# Varying a nanobody against a DUF7674 domain-containing protein

A valine at the very end of the target sequence marked one edge of the site on this DUF7674 domain-containing protein from Bacteroidota. From that tail, the surface ran across helical stretches bearing a tyrosine, a glutamate and several aliphatic side chains to a loop with a lysine.

The target sequence was: MRNQVKTASSKAIQFAEITKNLIRKGNIARAKRCLGIAEQMLKSGNAETKNAISNIYVFSVSTFMEIHKCTIANLFPPMLRKEYIAQVNASGV

The starting binder, a nanobody (VHH), was: QLQLVESGGGLVQAGGSMRLSCAASRNIELYGLGWHRQAPGKQRELVAKIRLLVTIYADSVKGRFTISRDNTKNTVYLQMNSLKVEDTAVYYCAAREYSSGETYWGQGTQVTVSS

Predicted starting complex, target first:
Amino acid sequence: MRNQVKTASSKAIQFAEITKNLIRKGNIARAKRCLGIAEQMLKSGNAETKNAISNIYVFSVSTFMEIHKCTIANLFPPMLRKEYIAQVNASGV
Amino acid sequence: QLQLVESGGGLVQAGGSMRLSCAASRNIELYGLGWHRQAPGKQRELVAKIRLLVTIYADSVKGRFTISRDNTKNTVYLQMNSLKVEDTAVYYCAAREYSSGETYWGQGTQVTVSS
Repeated sequence: MRNQVKTASSKAIQFAEITKNLIRKGNIARAKRCLGIAEQMLKSGNAETKNAISNIYVFSVSTFMEIHKCTIANLFPPMLRKEYIAQVNASGV
Repeated sequence: QLQLVESGGGLVQAGGSMRLSCAASRNIELYGLGWHRQAPGKQRELVAKIRLLVTIYADSVKGRFTISRDNTKNTVYLQMNSLKVEDTAVYYCAAREYSSGETYWGQGTQVTVSS
């Protein structure tokens, strides 16, 4: 395990928490900037980064938005939205 | 525990329409909701699901069926138009809690489409 450096997974966890906290505080402008950064990482990152954004960041932030009935989810950029739709399709129910 | 009760099924002629209802025992806003169906001798299949931001349909029902929800009545609906004999099945309402992923199913309602 890579104990000396942060993994893509640990970075995605932290980034999701930052984004959720900005939403809780009502800082929508900065939350949108975070979503934009995640969009670029999903678009142009290496395989490890893309997997972390998809399986950790998108999952965590979208679940938070659903629980809190957050309409900011309409502001998902295209790649994040496509990933969210794919996850809904795979959820079974 | 969430309870789901389907109603509105029955016999209908091909080309006809029918609306299914699913009454939930709790506030449905914290759940993704869906309809599934099982024809005799077949595996249960997704018909439609509705989440906060997206609605998804099986290819076989697109353009003919519409899922909707009324949060004030804790009810989810399936409007079925242009019905075909192959739509004959037991239709099940389903819910998935966003926070836990836990799923709940209704008892089912029979839909029979006669030619």

All structures and outcomes here were computational predictions, and none was confirmed by experiment. Numbering runs sequentially along each chain and follows no antibody scheme.

## 1. Ala95Glu/Arg96Ile

The first design put an acid at binder position 95 and removed the positive charge beside it in CDR3. The starting nanobody had no reliable placement on the target, so neither original residue had assignable contacts. The pair underperformed in silico and was dropped. The placement stayed uncertain, and neither edit could be blamed individually.

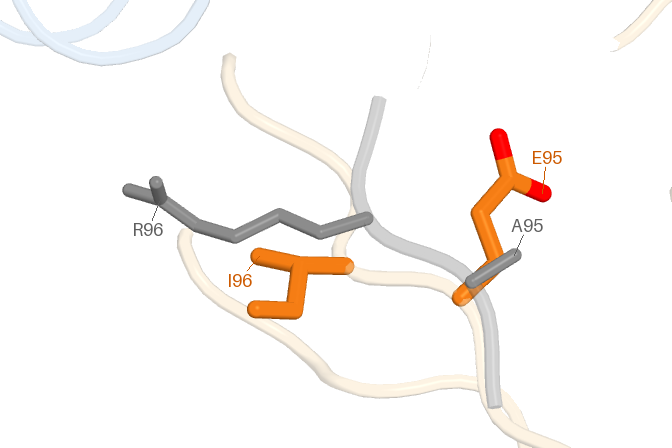
Ala95Glu/Arg96Ile is shown with the old binder laid onto the new pose, old side chains in gray and new in orange, with no target residue (blue in other close-ups) near enough to draw. Dashes in these pictures mark polar contacts in a single prediction; the description keeps to bonds found in a majority of the models.

## 2. Arg96Lys

Binder Arg96, with no known partner, was next changed alone to lysine. The result was a poorer predicted binder than the start, again without a trustworthy pose. Since lysine kept the charge, arginine's reach or its flat guanidinium group may have mattered.

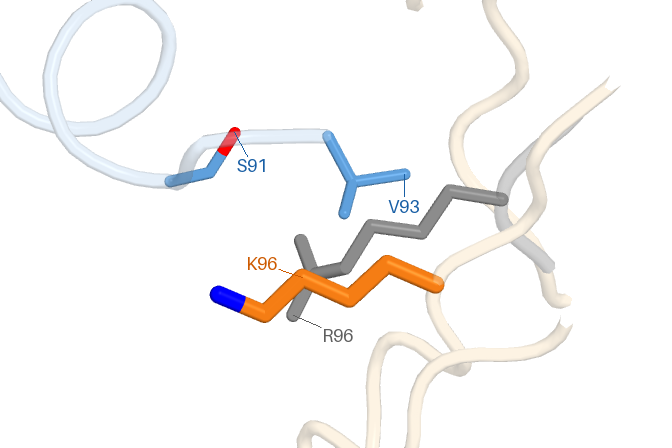
Arg96Lys is shown with target Ser91 and Val93.

## 3. Ile56Ala/Tyr98Arg

This design trimmed Ile56 in CDR2 and replaced the aromatic Tyr98 in CDR3 with a cation, both at positions with undefined contacts. It gave a predicted loss against the start. With the complex still unresolved, there was no structural explanation and no way to separate the edits.

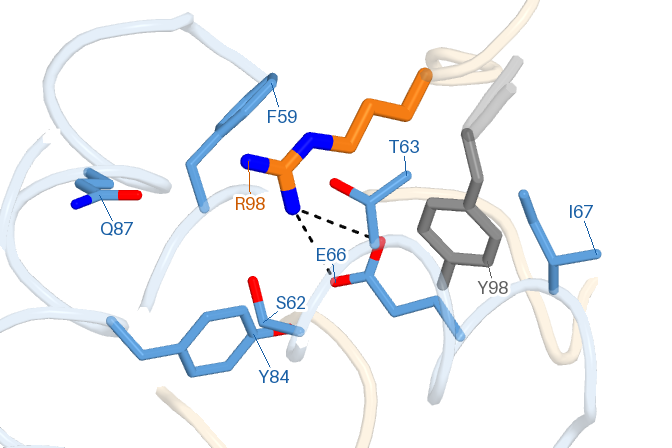
Tyr98Arg appears among target residues including Phe59, Thr63, Glu66 and Ile67.

## 4. Ile56Tyr

Binder Ile56, whose partners were still unknown, became a larger, aromatic tyrosine. This design underperformed the start in silico. No dependable pose emerged, so a poor fit of the ring was only a possibility.

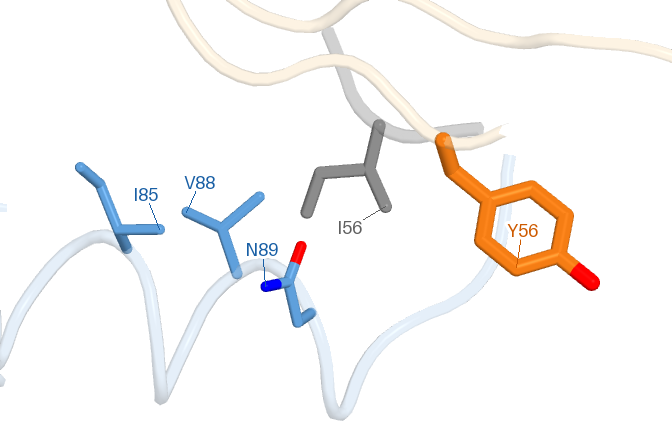
Ile56Tyr is drawn beside target Ile85, Val88 and Asn89.

## 5. Arg51Met

In CDR2, methionine replaced Arg51, keeping a long side chain but removing a charge that had no assigned partner. A predicted loss followed. The guanidinium group may have been useful, though the placement was too uncertain to show how.

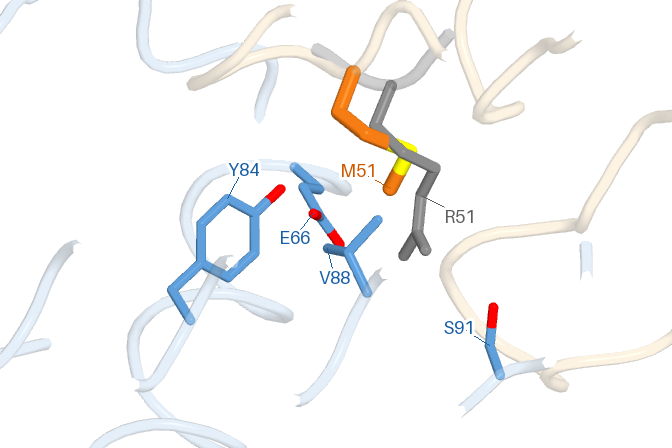
Arg51Met is shown with target Glu66, Tyr84, Val88 and Ser91.

## 6. Ile56His

Histidine, a smaller ring than tyrosine, was tried in place of the still unplaced binder Ile56. It made a poorer predicted binder, and the start remained the best design so far. The pose was again unreliable, but the two ring substitutions together suggested a preference for an aliphatic side chain.

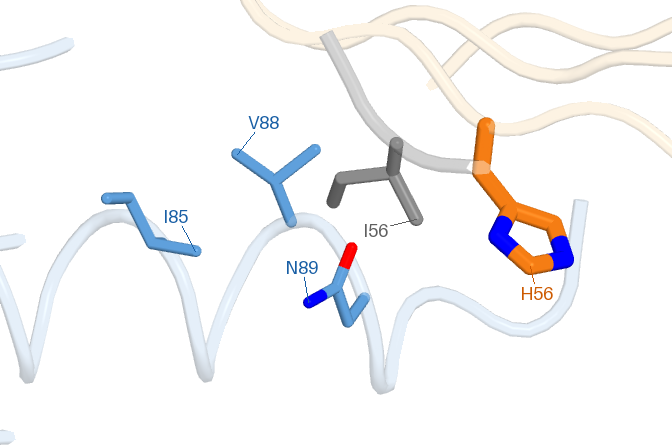
Ile56His appears with target Ile85, Val88 and Asn89.

## 7. Leu52Thr

Leu52 in CDR2, also without defined contacts, was exchanged for the smaller, polar threonine. This was a better predicted binder and became the best design so far. The nanobody now took a credible pose, with its Thr52 resting against target Glu66. A compact polar residue probably suited that charged neighbourhood better than a bulky hydrocarbon.

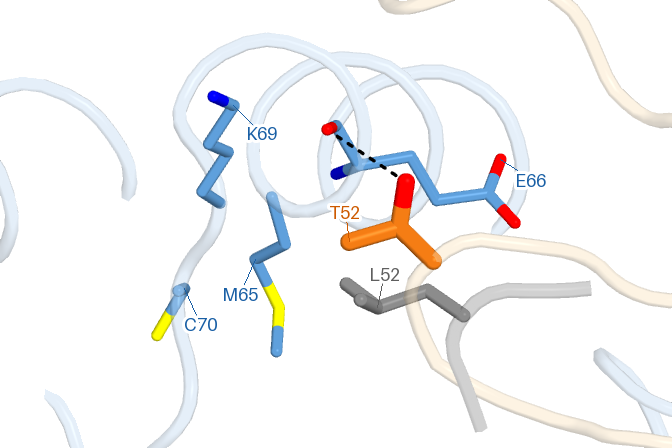
Leu52Thr is shown with target Met65, Glu66, Lys69 and Cys70.

## 8. Glu29Asp

With Thr52 carried forward, Glu29 in CDR1 lay against target Lys69 and formed a salt bridge with it. Shortening it to aspartate left predicted binding essentially unchanged, and the edit was not kept. Aspartate preserved both interactions, presumably because the flexible lysine could reach either acid.

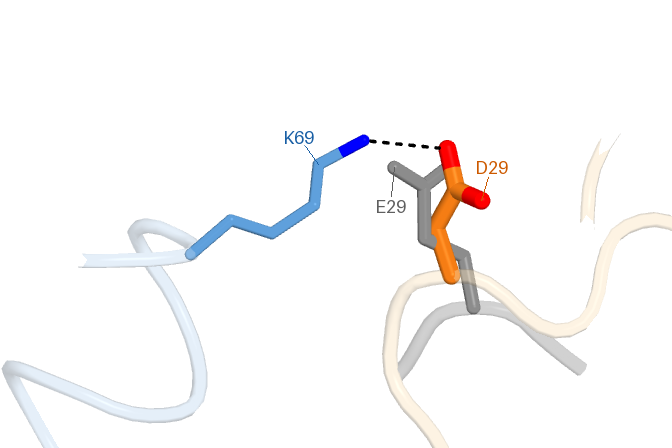
Glu29Asp is drawn with target Lys69.

## 9. Leu30Asp

The neighbouring binder residue, Leu30, touched target Ile67 and was changed to aspartate. The design came out about level in silico, so leucine stayed. Binder Asp30 traded the hydrophobic contact for a salt bridge to target Lys69, while binder Glu29 lost its own bridge to that lysine and binder Leu53 gained contact with target Ser62. One acid apparently just took over from another.

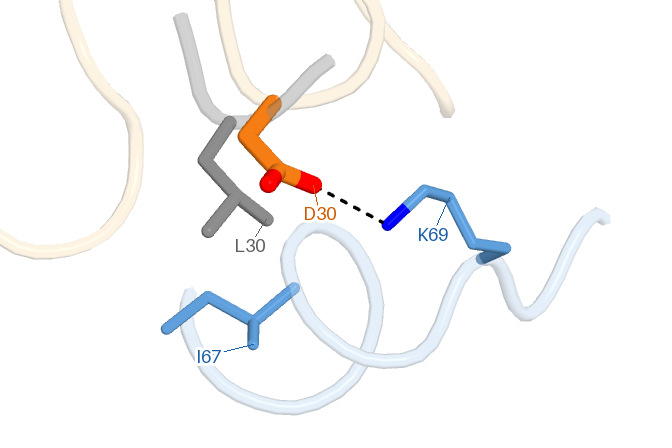
Leu30Asp is shown with target Ile67 and Lys69.

## 10. Lys49Leu

Lys49 in CDR2 hydrogen-bonded to target Ser91 and to the backbone of target Val88 and Val93, and also leaned on the latter valine. Replacing it with leucine produced a large predicted gain, and this became the best design so far.

Leucine nestled against both valines. Nearby, framework His36 gained packing and a hydrogen bond to the backbone of target Gly92, and binder Arg51 bonded to target Ser91. The valines likely favored a nonpolar partner, since burying a lysine's charge can cost more than its hydrogen bonds repay.

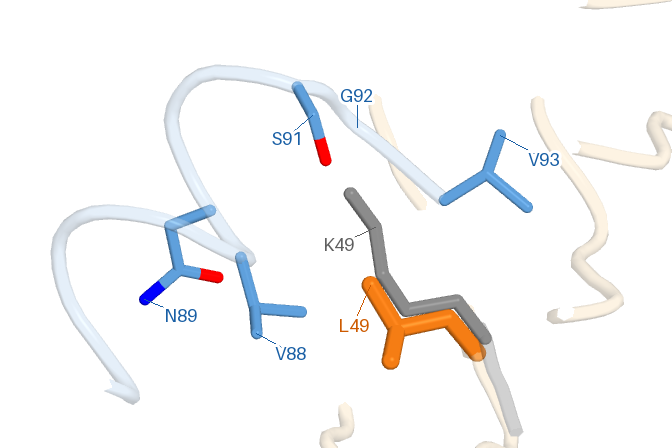
Lys49Leu appears with target Val88, Asn89, Ser91, Gly92 and Val93.

## 11. Leu53Thr/Ile56Ala

In the binder carrying Leu49 and Thr52, two hydrophobic CDR2 residues were shortened together. Leu53 had sat against target Ser62, Met65, Glu66 and Tyr84, and binder Ile56 against target Val88. The design was a far poorer predicted binder and was set aside. It no longer had a dependable pose, plausibly because too much nonpolar contact with the helices had gone, though this design alone could not apportion the loss.

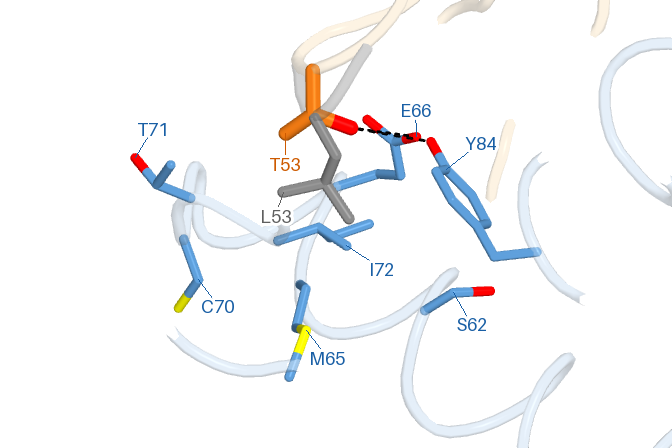
Leu53Thr is shown among target residues including Ser62, Met65, Glu66 and Tyr84.

## 12. Thr52Asn

Binder Thr52, which touched target Glu66 and Lys69 and hydrogen-bonded to the glutamate's backbone, became asparagine. There was no clear predicted gain or loss, and threonine was retained. Asparagine kept that bond and the lysine contact, while the main chain at binder positions 52 and 53 gained hydrogen bonds to target Glu66. Either small polar residue seemed to serve.

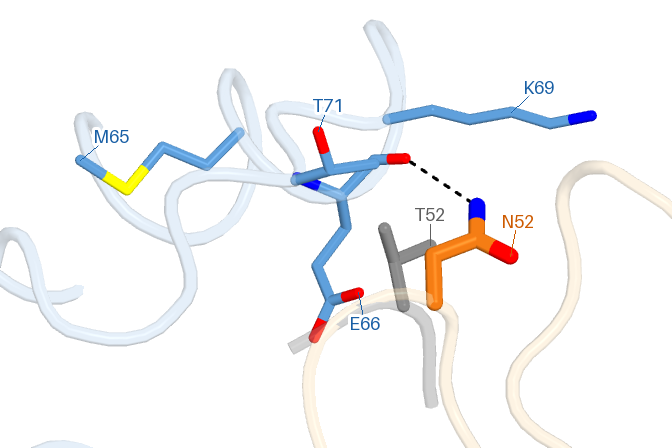
Thr52Asn is drawn with target Met65, Glu66, Lys69 and Thr71.

## 13. Ile56Ala

Here binder Ile56, in contact with target Val88, was cut back to alanine on its own. The design underperformed by a wide margin in silico. Alanine only grazed target Asn89. Although the backbone of binder Thr52 gained a bond to target Glu66, binder His36 lost its packing against target Gly92, and binder Arg51 and Arg96 lost interactions with target Ser91. The isoleucine probably braced the nanobody against the target's C-terminal end, and its removal was enough for a large predicted loss.

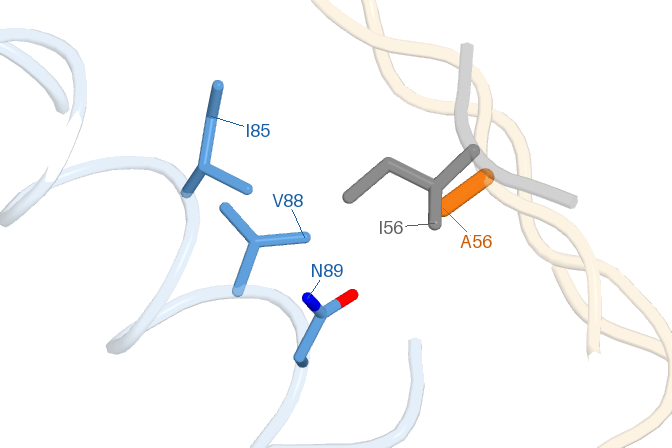
Ile56Ala is shown beside target Ile85, Val88 and Asn89.

## 14. Leu53Thr

The other half of that pair was also made alone, putting threonine where binder Leu53 had met target Ser62, Met65, Glu66 and Tyr84. It brought a predicted loss, though a smaller one than Ile56Ala, and leucine stayed. Threonine formed a hydrogen bond to target Tyr84, which apparently did not make up for leucine's broad packing.

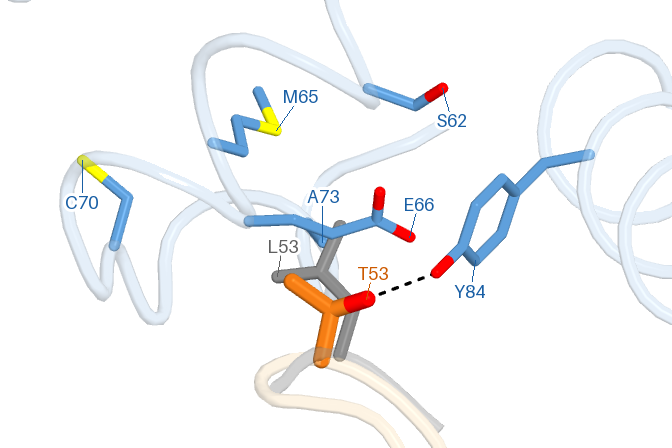
Leu53Thr appears with target residues including Ser62, Met65, Glu66 and Tyr84.

## 15. Thr52Arg

Arginine replaced binder Thr52, which lay against target Glu66 and Lys69 and bonded to the glutamate's backbone. This made a poorer predicted binder and was not kept. Arginine made the same contacts, so they did not explain the result. Its bulk, its flexibility or its charge near the target lysine may have been the cost.

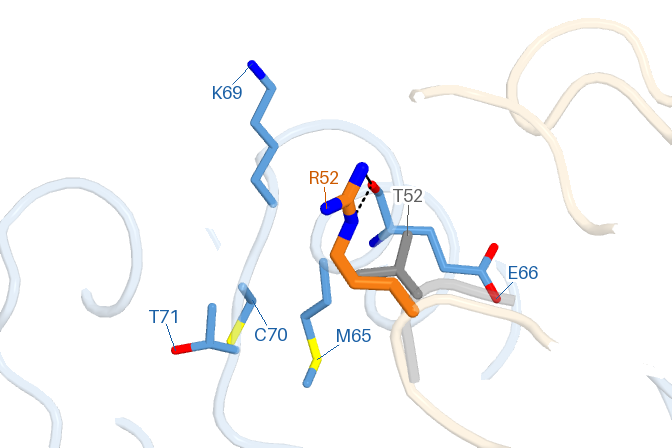
Thr52Arg is shown with target Met65, Glu66, Lys69, Cys70 and Thr71.

## 16. Leu30Asn/Ser100Gly

Binder Leu30, resting on target Ile67, became asparagine, while Ser100 in CDR3, which had no consistent target contact, became glycine. The pair outperformed the best design so far in silico, and both edits were carried forward.

The asparagine still touched target Ile67, and the glycine just brushed target Phe59. The binder's main chain gained hydrogen bonds from Thr52 and Leu53 to target Glu66 and from Tyr98 to target Thr63, while binder Arg51 lost its bond to target Ser91. Glycine may have let CDR3 settle closer, but neither edit was tested alone.

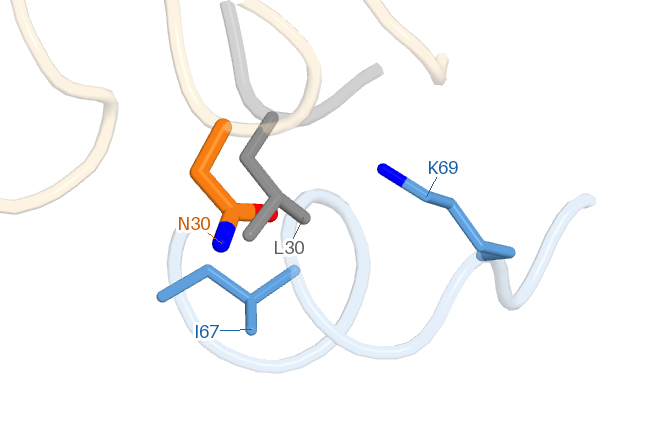
Leu30Asn is drawn with target Ile67 and Lys69.

## 17. Leu49Arg/Arg96His

Binder Leu49, by now in contact with target Val88, Gly92 and Val93, became arginine, and binder Arg96, which touched target Val93, became histidine. The predicted loss was large, and neither edit was kept.

Arg49 still met both target valines and hydrogen-bonded to target Asn89 and the Val93 backbone, while binder His96 and Thr103 touched that terminal valine. However, binder His36 lost its hold on target Gly92, and binder Asn30 left target Ile67 for a bond to Lys69. The charge at binder position 49 was a plausible cause, since the His36 contacts had also been absent with lysine there, but the histidine edit could have contributed.

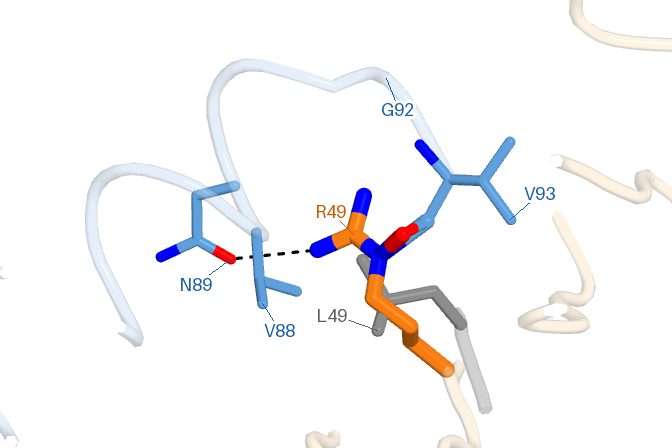
Leu49Arg is shown with target Val88, Asn89, Gly92 and Val93.

## The overall best design

Design 16 ranked highest and was a far better predicted binder than the start, with a confidently modelled interface. It carried Leu30Asn/Lys49Leu/Leu52Thr/Ser100Gly.

Its sequence was: QLQLVESGGGLVQAGGSMRLSCAASRNIENYGLGWHRQAPGKQRELVALIRTLVTIYADSVKGRFTISRDNTKNTVYLQMNSLKVEDTAVYYCAAREYSGGETYWGQGTQVTVSS

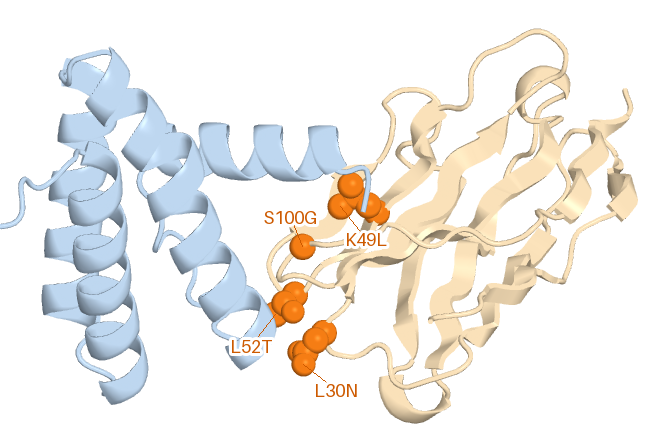
The whole final complex is shown with the target in pale blue, the binder in pale orange and the side chains that differ from the start as orange spheres.

## What this target wants from a binder

The predictions favored an interface carried by CDR2, with aliphatic side chains at binder positions 49, 53 and 56. Leu49 covered target Val88, Gly92 and Val93, with framework His36 and Leu46 also meeting that glycine. Binder Leu53 lay against target Met65, Glu66, Thr71 and Tyr84, and binder Val54 and Ile56 extended the packing over target Ile85 and Val88.

Around target Glu66, they favored a small polar residue, threonine or asparagine, at binder position 52, and arginine at 51, which formed a salt bridge with that glutamate in the final model. In CDR3, Arg96 touched target Val93 and Tyr98 lay on target Glu66 and Ile67, though the tyrosine was never varied alone. CDR1 was more tolerant, accepting either acid at 29 and leucine, aspartate or, alongside Gly100, asparagine at 30.

The predictions disfavored lysine, and possibly any positive charge, at binder position 49, along with methionine at 51, leucine or arginine at 52, threonine at 53, alanine or the rings tried at 56, and lysine at 96. On the nonpolar parts of this site, they preferred a well-fitted aliphatic side chain to a polar one offering hydrogen bonds.